The target was the halobacterial output domain-containing protein from an unclassified member of the Halobacteriales.

Target sequence, possibly a single domain: MAKGRSVGTTVVEEIAAREGVKPVELDVVLHDVIDADALETLTDATDSREESTPLEVTFPYHGYTVTVDETGAVTVEES

Starting nanobody, numbered sequentially along its chain: QVQLVESGGGLVQTGGSLRLSCAASGRTASLYQTGWFRQAPGKEREFVSSITLRQGIEFYANSVKGRFTISRDNAKNTVYLQMNSLKAEDTAVYYCAAAEESSSNVDYSSRYDYWGQGTQVTVSS

Predicted complex (target, then binder):
């Protein structure tokens, strides 16, 4: 059961915590580093209840490497 | 308009590694995304991995995550697939594919405009 928190929100909050700032204080917004189709792929991977192709997505954000797996779990590593 | 040439395939033992290359030529500035599909005998072609050339967003099929890494070198118009911890199930012809437009269905082969001729990867026990 989902908690109503999006993958995008989770990513931004994780990065902000590592930077020691509030999410609104990040100077690079998520949408500036991934396009709409990539964002849709990211959200579809977390909302899919059907036999769709499970995908893992990895992208750079704020000097980190962000990975989102097919369940919506977010992993953040320094690049 | 765009030609793709794969290289780096071969025979390797289980647990081994290979690095595939996909060199693009022609009107390569039009490309948005380049990736890899594979096809084993008697099976349908399946998505492996792709990367957006400008943004560097990487997509992986669940069957290869943690083992394969895609990367690009835009100066050389080349995309690489580093394949580690190879298994017998990875045996297939690997095809490079490229698309001029983005798509949320990155794993659909119909979304890719250009295709290479394929390179054989064989993983023996």
């Amino acid at each position: 059961m989902a908690k109503g928190r999006s993958v995008g929100t989770t990513v931004v909050e994780e990065i902000a915590a590592r930077e020691g700032v509030k999410p609104v204080e990040l100077d690079v917004v998520l949408h500036d580093v991934i396009d709409a189709d990539a964002l849709e792929t990211l959200t579809d991977a977390t909302d899919s209840r059907e036999e769709s192709t499970p995908l893992e997505v990895t992208f750079p954000y704020h000097g980190y490497t962000v990975t989102v797996d097919e369940t919506g779990a977010v992993t953040v590593e320094e690049s | 308009q765009v030609q793709l040439v794969e290289s780096g395939g071969g025979l390797v033992q289980t647990g081994g590694s290979l690095r595939l290359s996909c060199a693009a030529s022609g009107r390569t500035a039009s490309l948005y995304q380049t990736g890899w599909f594979r096809q084993a005998p008697g099976k349908e072609r399946e998505f492996v991995s792709s990367i957006t050339l400008r943004q560097g967003i990487e997509f992986y099929a669940n069957s290869v995550k943690g083992r394969f890494t895609i990367s690009r070198d835009n100066a050389k118009n080349t995309v690489y697939l580093q394949m580690n911890s190879l298994k017998a199930e990875d045996t297939a012809v690997y095809y490079c594919a490229a698309a001029e437009e983005s798509s949320s269905n990155v794993d659909y082969s119909s979304r890719y405009d250009y295709w290479g001729q394929g390179t054989q990867v064989t993983v023996s026990s």

No binding measurements enter this account; every structure and effect is a prediction.

The first step gave the binder phenylalanine in place of Ile57, tyrosine in place of Phe59 and leucine in place of Val106. Predicted association deteriorated sharply. In the starting CDR2, Ile57 had rested on the target's Ile34 and Phe59, and the binder's Phe59 on the target's Ala38, Thr41 and Val57. Extra bulk or a hydroxyl may have disturbed this largely nonpolar fit, but the variant had no reliable pose to inspect.

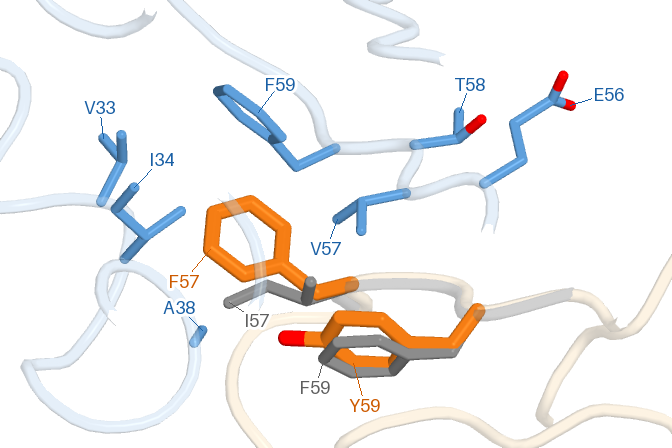
Phenylalanine 57 and tyrosine 59 laid onto the earlier pose near target Ile34, Ala38 and Phe59, with old side chains gray, new ones orange and target residues blue. Throughout, dashed lines are the polar contacts of just the one model drawn; only those that persist from model to model count as bonds in the text.

Next came leucine in place of Gly56, alanine in place of Ser103, glycine in place of Ser104 and alanine in place of Val106. This variant was predicted to bind far less avidly than the working design, still the starting nanobody. Of these residues, only Ser104 in CDR3 had made firm contact, touching the target's Glu40 and hydrogen bonding through its backbone to Thr41. With no dependable complex, the cause stayed unclear.

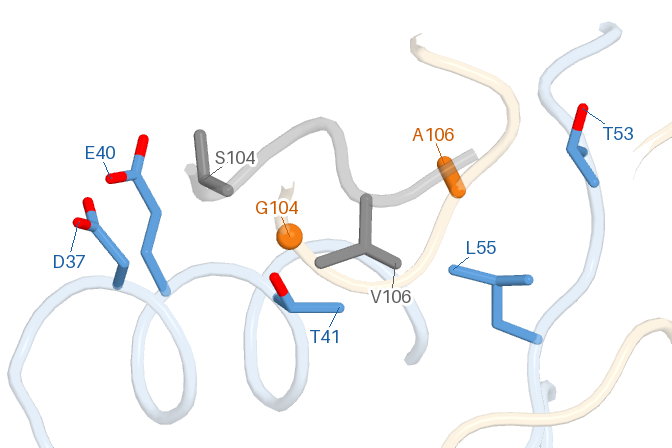
Glycine 104 and alanine 106 laid onto the earlier pose near target Glu40, Thr41 and Leu55.

A variant with valine in place of Ile57, aspartate in place of Glu58 and leucine in place of Ser104 performed far worse in prediction than the working design. Glu58 had paired backbone to backbone with the target's strand at Thr58. Aspartate generally suits strands less well, which may have mattered, although the new placement was too uncertain to tell.

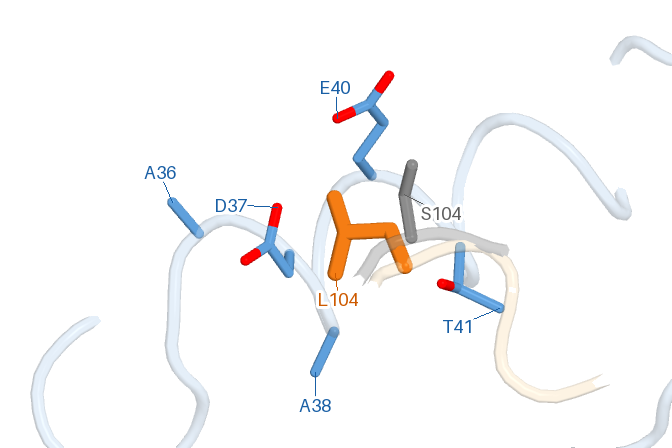
Leucine 104 laid onto the earlier pose near target Asp37, Glu40 and Thr41.

The next variant carried asparagine in place of Gly56, valine in place of Ile57, glycine in place of Phe59 and leucine in place of Ser104. It was predicted to be much the weaker binder and found no convincing pose. Glycine removed the ring that had spanned the target's helix, at Ala38 and Thr41, and its strand, at Val57, a plausible cause of the loss.

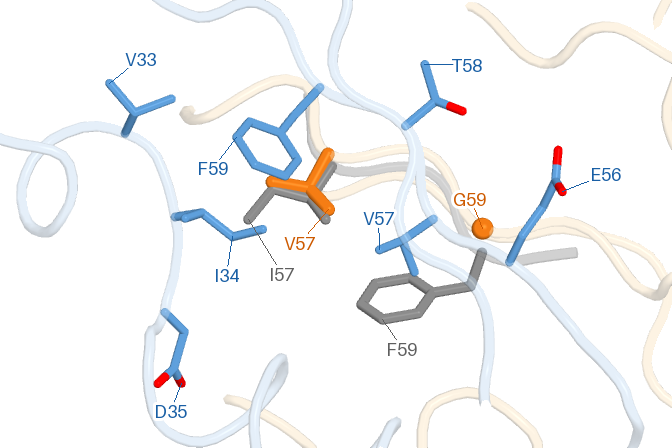
Valine 57 and glycine 59 near target Ile34, Val57 and Phe59.

With asparagine in place of Ile57 and phenylalanine in place of Ser102, modelled association deteriorated. Asn57 still touched the target's Ile34 and hydrogen bonded to the Val33 backbone, but no longer reached the target's Phe59. Phe102 lay on the target's Asp35 and Ala38, giving up serine's hydrogen bond to Asp37. Each swap may have supplied the wrong chemistry: polar at a greasy spot, greasy beside an acid.

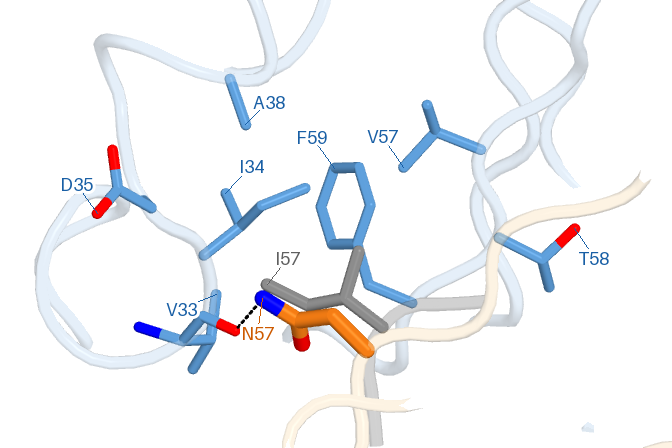
Asparagine 57 near target Val33, Ile34 and Phe59.

The variant with valine in place of Ile57 and leucine in place of Val106 was predicted to bind more avidly, and became the working design. Val57 kept both nonpolar partners, the target's Ile34 and Phe59, while Leu106 only grazed Thr41. The binder's Gln55 now settled against the target's Val33 and Ile34, perhaps because the smaller valine let CDR2 sit closer. Both swaps had appeared in losing combinations, a reminder that a group's result says little about each member.

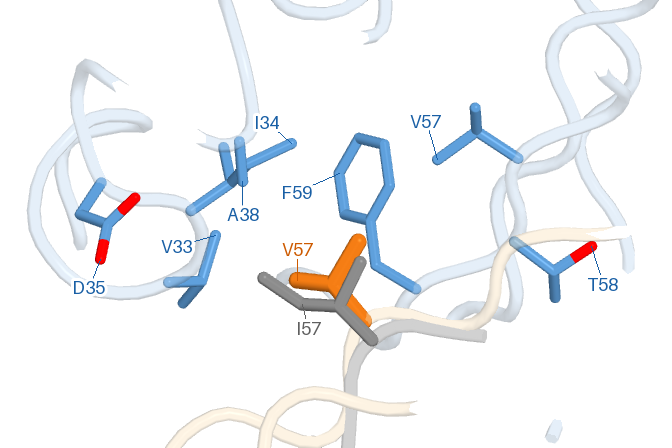
Valine 57 near target Val33, Ile34 and Phe59.

With glutamate in place of Gln55 and isoleucine in place of Val57, the binder performed far worse in prediction than the new working design, and could not be placed with confidence. Gln55 had hydrogen bonded to the target's backbone at Asp32 and Asp35. Glutamate lacks the amide's hydrogen donor and brings negative charge to an acidic loop, a probable mismatch.

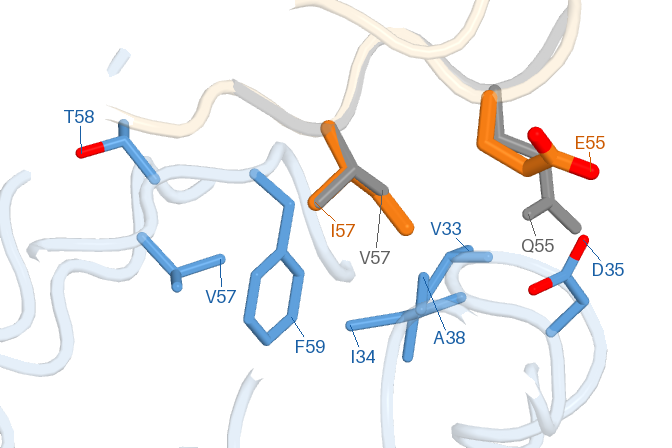
Glutamate 55 and isoleucine 57 laid onto the earlier pose near target Val33, Ile34 and Asp35.

Another variant took aspartate in place of Glu58, methionine in place of Phe59 and alanine in place of Ser103. It was expected to be the weaker binder by far, with no trustworthy pose. Ser103 had hardly met the target, so suspicion fell on CDR2, where aspartate might have unsettled the strand pairing and flexible methionine might have filled the ring's space poorly.

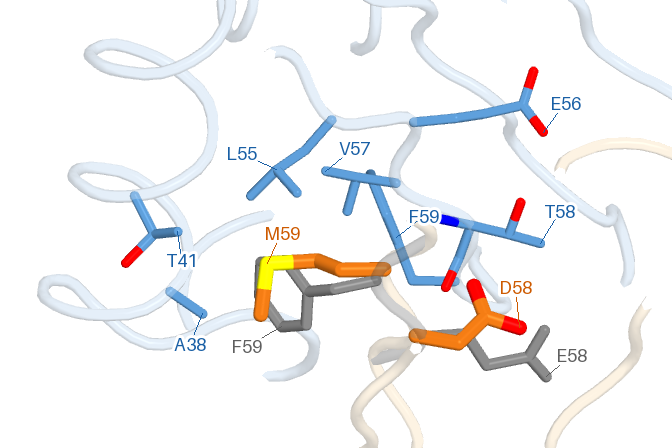
Aspartate 58 and methionine 59 laid onto the earlier pose near target Thr41, Val57 and Thr58.

With valine in place of Thr52, glycine in place of Gln55, isoleucine in place of Val57 and glutamate in place of Asp107, predicted association fell steeply. Thr52 had no lasting contact, but glycine deleted the Gln55 amide, and glutamate lengthened a side chain that had hydrogen bonded to the target's Thr53 and leaned on Leu55. Either could have hurt; no credible complex emerged to distinguish them.

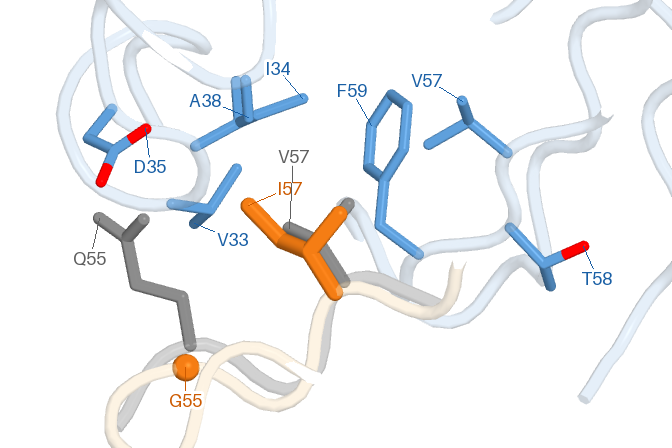
Glycine 55 and isoleucine 57 near target Val33, Ile34 and Asp35.

A variant with glycine in place of Ser102, leucine in place of Ser103 and arginine in place of Tyr108 was expected to bind less avidly than the working design. Leu103 and Arg108 only brushed the target, like the residues they replaced. Glycine lost the hydrogen bond to the target's Asp37, and the binder's Gln55 slipped from Ile34 and Asp35. As with phenylalanine at 102, the missing hydroxyl was a reasonable suspect.

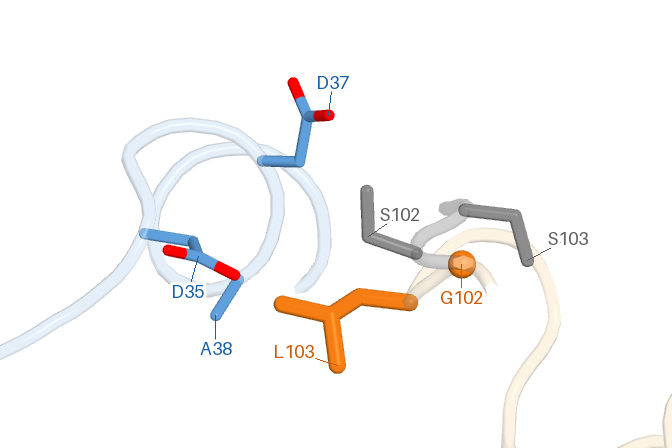
Glycine 102 and leucine 103 near target Asp35, Asp37 and Ala38.

With lysine in place of Ser104 and tyrosine in place of Asn105, the binder performed on par with the working design in prediction, and neither swap was kept. Lys104 retained contact with the target's Glu40, reached Asp37 and formed a salt bridge with Asp44. Its backbone bonded to the target's Thr41, as that of Asn105 had, while Tyr105 found no steady partner. Complementary charge thus brought no evident net gain here.

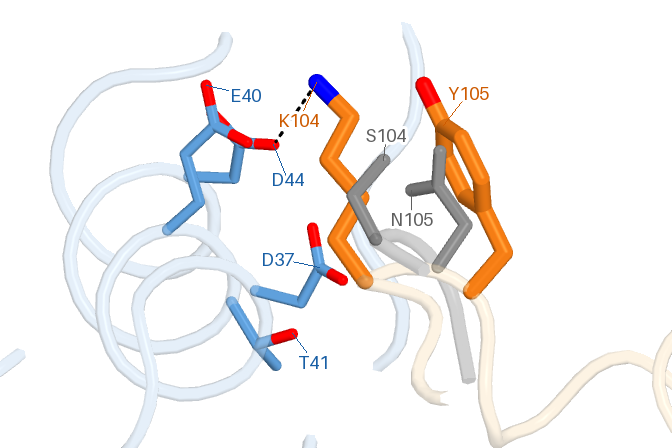
Lysine 104 and tyrosine 105 near target Asp37, Glu40, Thr41 and Asp44.

The following variant had phenylalanine in place of Tyr32, leucine in place of Ser103, arginine in place of Ser104 and proline in place of Leu106. It was predicted to be the weaker binder. Arg104 left the target's Glu40 for a salt bridge with Asp35, and Pro106 met Leu42. Meanwhile Phe32 in CDR1, lacking tyrosine's hydroxyl, lost its hydrogen bond to the target's Asp35, and the binder's Gln55 lost that residue's backbone. The new salt bridge apparently did not compensate.

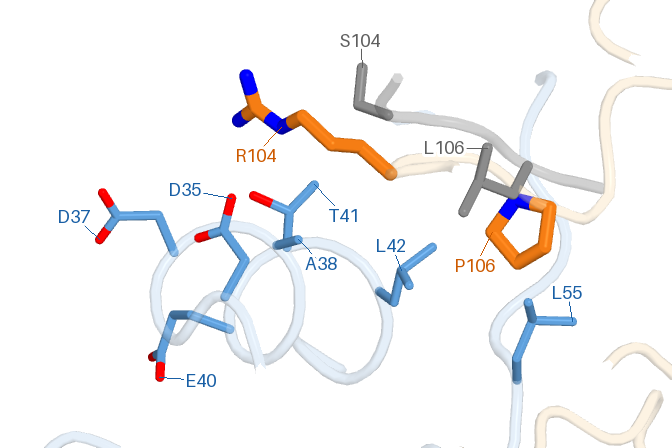
Arginine 104 and proline 106 near target Asp35, Glu40 and Leu42.

With phenylalanine in place of Gln55 and histidine in place of Ser103, computed association deteriorated greatly, leaving the pose unresolved. Ser103 had been peripheral, whereas a phenyl ring could not reproduce glutamine's hydrogen bonds to the target's backbone. Loss of that amide was a shared, though never isolated, feature of the variants tried at 55.

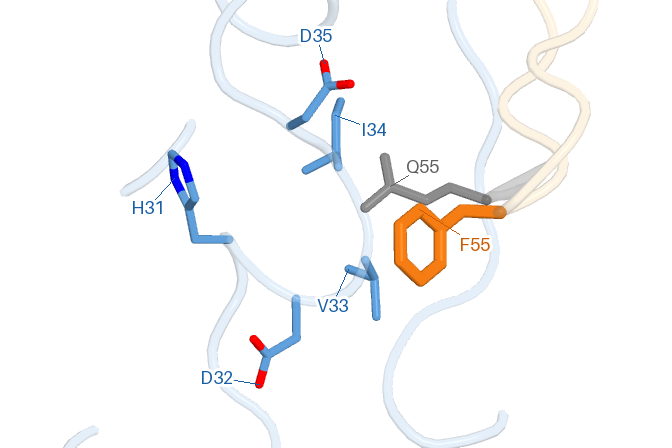
Phenylalanine 55 laid onto the earlier pose near target Asp32, Ile34 and Asp35.

A variant with serine in place of Gln33, isoleucine in place of Thr52, isoleucine in place of Glu58 and tyrosine in place of Asn105 was predicted to bind far more avidly, and became the working design. Ser33 made no steady contact, and Ile52 just reached the target's Ala38. Ile58 kept the backbone pairing with the target's Thr58; it favors strands and removed a negative charge near an acidic target, either of which may have helped. Tyr105 kept the backbone bond to the target's Thr41 and this time hydrogen bonded to Asp44. The binder's Gln55 gained a bond to the target's Asp35 side chain while leaving Val33 and Ile34, and the binder's Phe59 reached the target's Leu55. No single swap could be credited.

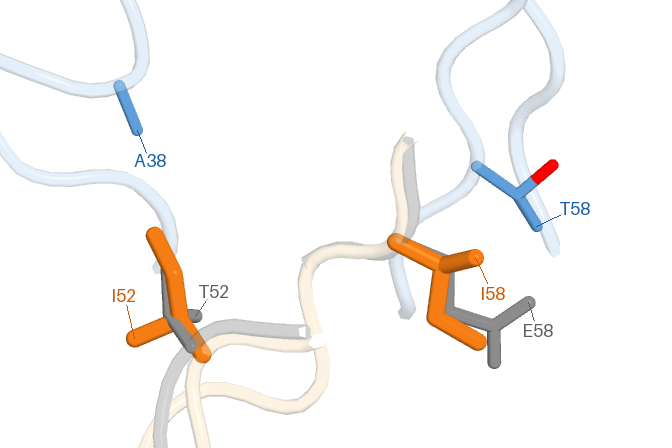
Isoleucines 52 and 58 near target Ala38 and Thr58.

With alanine in place of Ser104, tyrosine in place of Leu106 and asparagine in place of Asp107, the binder performed far worse in prediction than this working design. Ala104 lost the target's Asp37 and Glu40, and Asn107 stayed on Leu55 without aspartate's hydrogen bond to Thr53. Tyr106 reached the target's Ala38, but the binder's Gln55 lost its bonds to Asp35, suggesting that changes in CDR3 had disturbed CDR2 too.

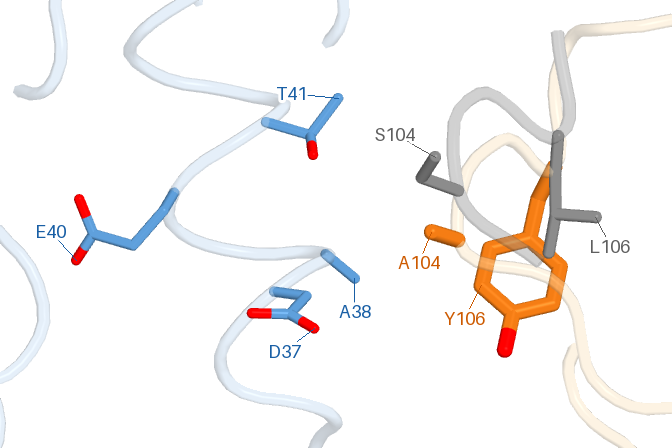
Alanine 104 and tyrosine 106 near target Asp37, Ala38 and Glu40.

The next variant carried isoleucine in place of Thr34, lysine in place of Ser104 and proline in place of Leu106. It was predicted to be the stronger binder and became the working design. The binder's Ile34, like the threonine, had no steady target contact. Lys104 formed a salt bridge with the target's Glu40 and a backbone bond to Thr41, and Pro106 sat against Thr41, which leucine had only skimmed. Tyr105 gave up its hydrogen bonds. Proline may have stiffened the loop usefully, but both CDR3 swaps had appeared earlier without a gain, so context probably mattered.

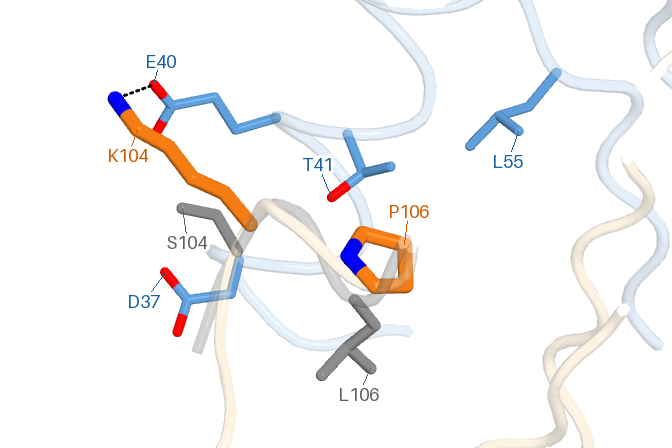
Lysine 104 and proline 106 near target Glu40 and Thr41.

With serine in place of Ile58, aspartate in place of Ser102 and phenylalanine in place of Tyr105, modelled association dropped markedly. Ser58 preserved the strand pairing, and Phe105, like the tyrosine, was barely engaged. Asp102, however, replaced a hydrogen bond to the target's Asp37 with negative charge close to both Asp35 and Asp37. Repulsion was the readiest explanation, and the binder's Gln55 also lost its bond to that Asp35 side chain.

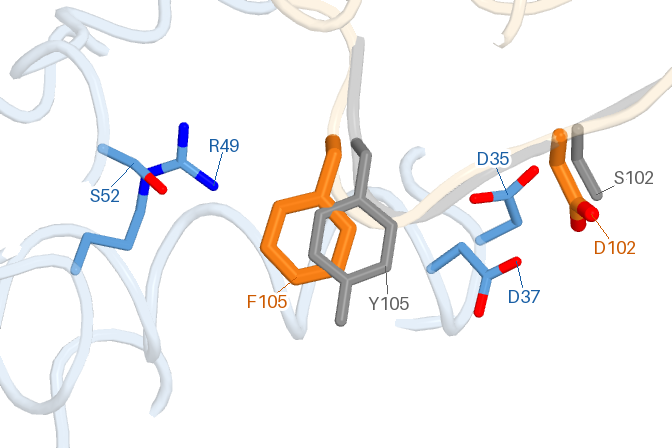
Aspartate 102 and phenylalanine 105 near target Asp35, Asp37, Arg49 and Ser52.

A variant with serine in place of Tyr32, tyrosine in place of Ile52 and phenylalanine in place of Gly56 was expected to bind far less avidly than the working design. The new rings found partners, Tyr52 on the target's Asp35 and Ala38 and Phe56 on Pro60. Yet the target's Asp35 side chain lost its hydrogen bonds from the binder's positions 32 and 55. Serine was presumably too short, and the rings may have crowded CDR2.

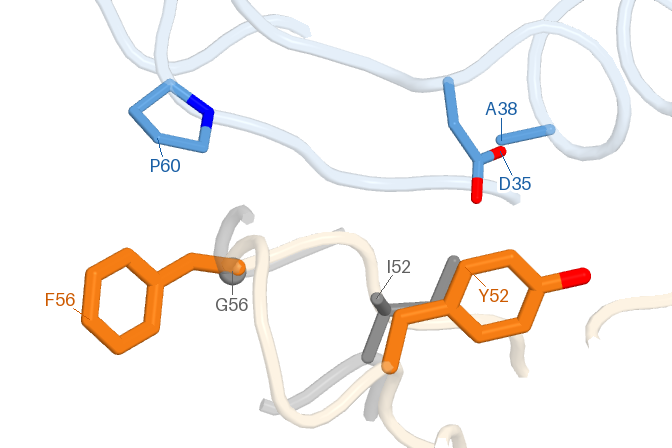
Tyrosine 52 and phenylalanine 56 near target Asp35, Ala38 and Pro60.

The best design overall was therefore the one that introduced Ile34, Lys104 and Pro106 into a binder already carrying Ser33, Ile52, Val57, Ile58 and Tyr105. It had a confidently modelled interface and was predicted to bind far better than the start.

Final sequence: QVQLVESGGGLVQTGGSLRLSCAASGRTASLYSIGWFRQAPGKEREFVSSIILRQGVIFYANSVKGRFTISRDNAKNTVYLQMNSLKAEDTAVYYCAAAEESSKYPDYSSRYDYWGQGTQVTVSS

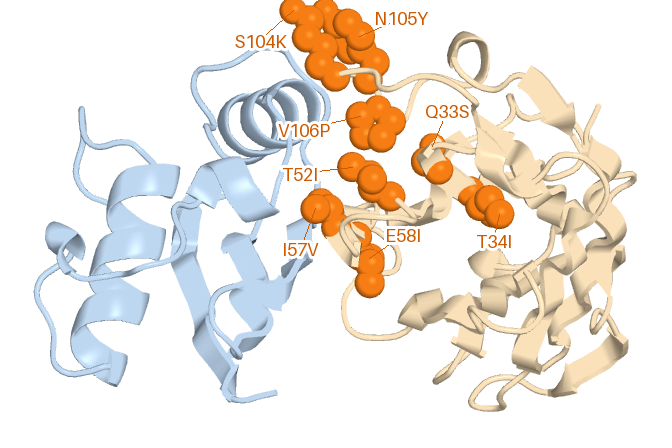
The whole final complex, with the target pale blue, the binder pale orange and side chains that differ from the start as orange spheres.

The predictions favored a binder that paired its backbone at 58 and 60 with the target's Thr58 and Glu56, with strand-friendly isoleucine at 58. Beside this they favored nonpolar side chains: compact valine at 57 against the target's Ile34 and Phe59, phenylalanine at 59 against the target's Thr41, Leu55 and Val57, and proline at 106 against Thr41. The target's acids were best met by hydrogen donors or positive charge, with the binder's Tyr32 and Gln55 at Asp35, Ser102 at Asp37 and Lys104 at Glu40. The binder's Asp107 bonded to the target's Thr53, while framework Phe47 on Leu55 and Lys65 at Glu70 contributed contacts that no swap tested.

The predictions disfavored negative charge at binder positions 55 and 102, removal of the donors at 32, 55 and 102, aspartate at 58, and replacement of Gly56, Phe59 or Asp107. Because every step combined swaps, these preferences remained inferences from the company each swap kept.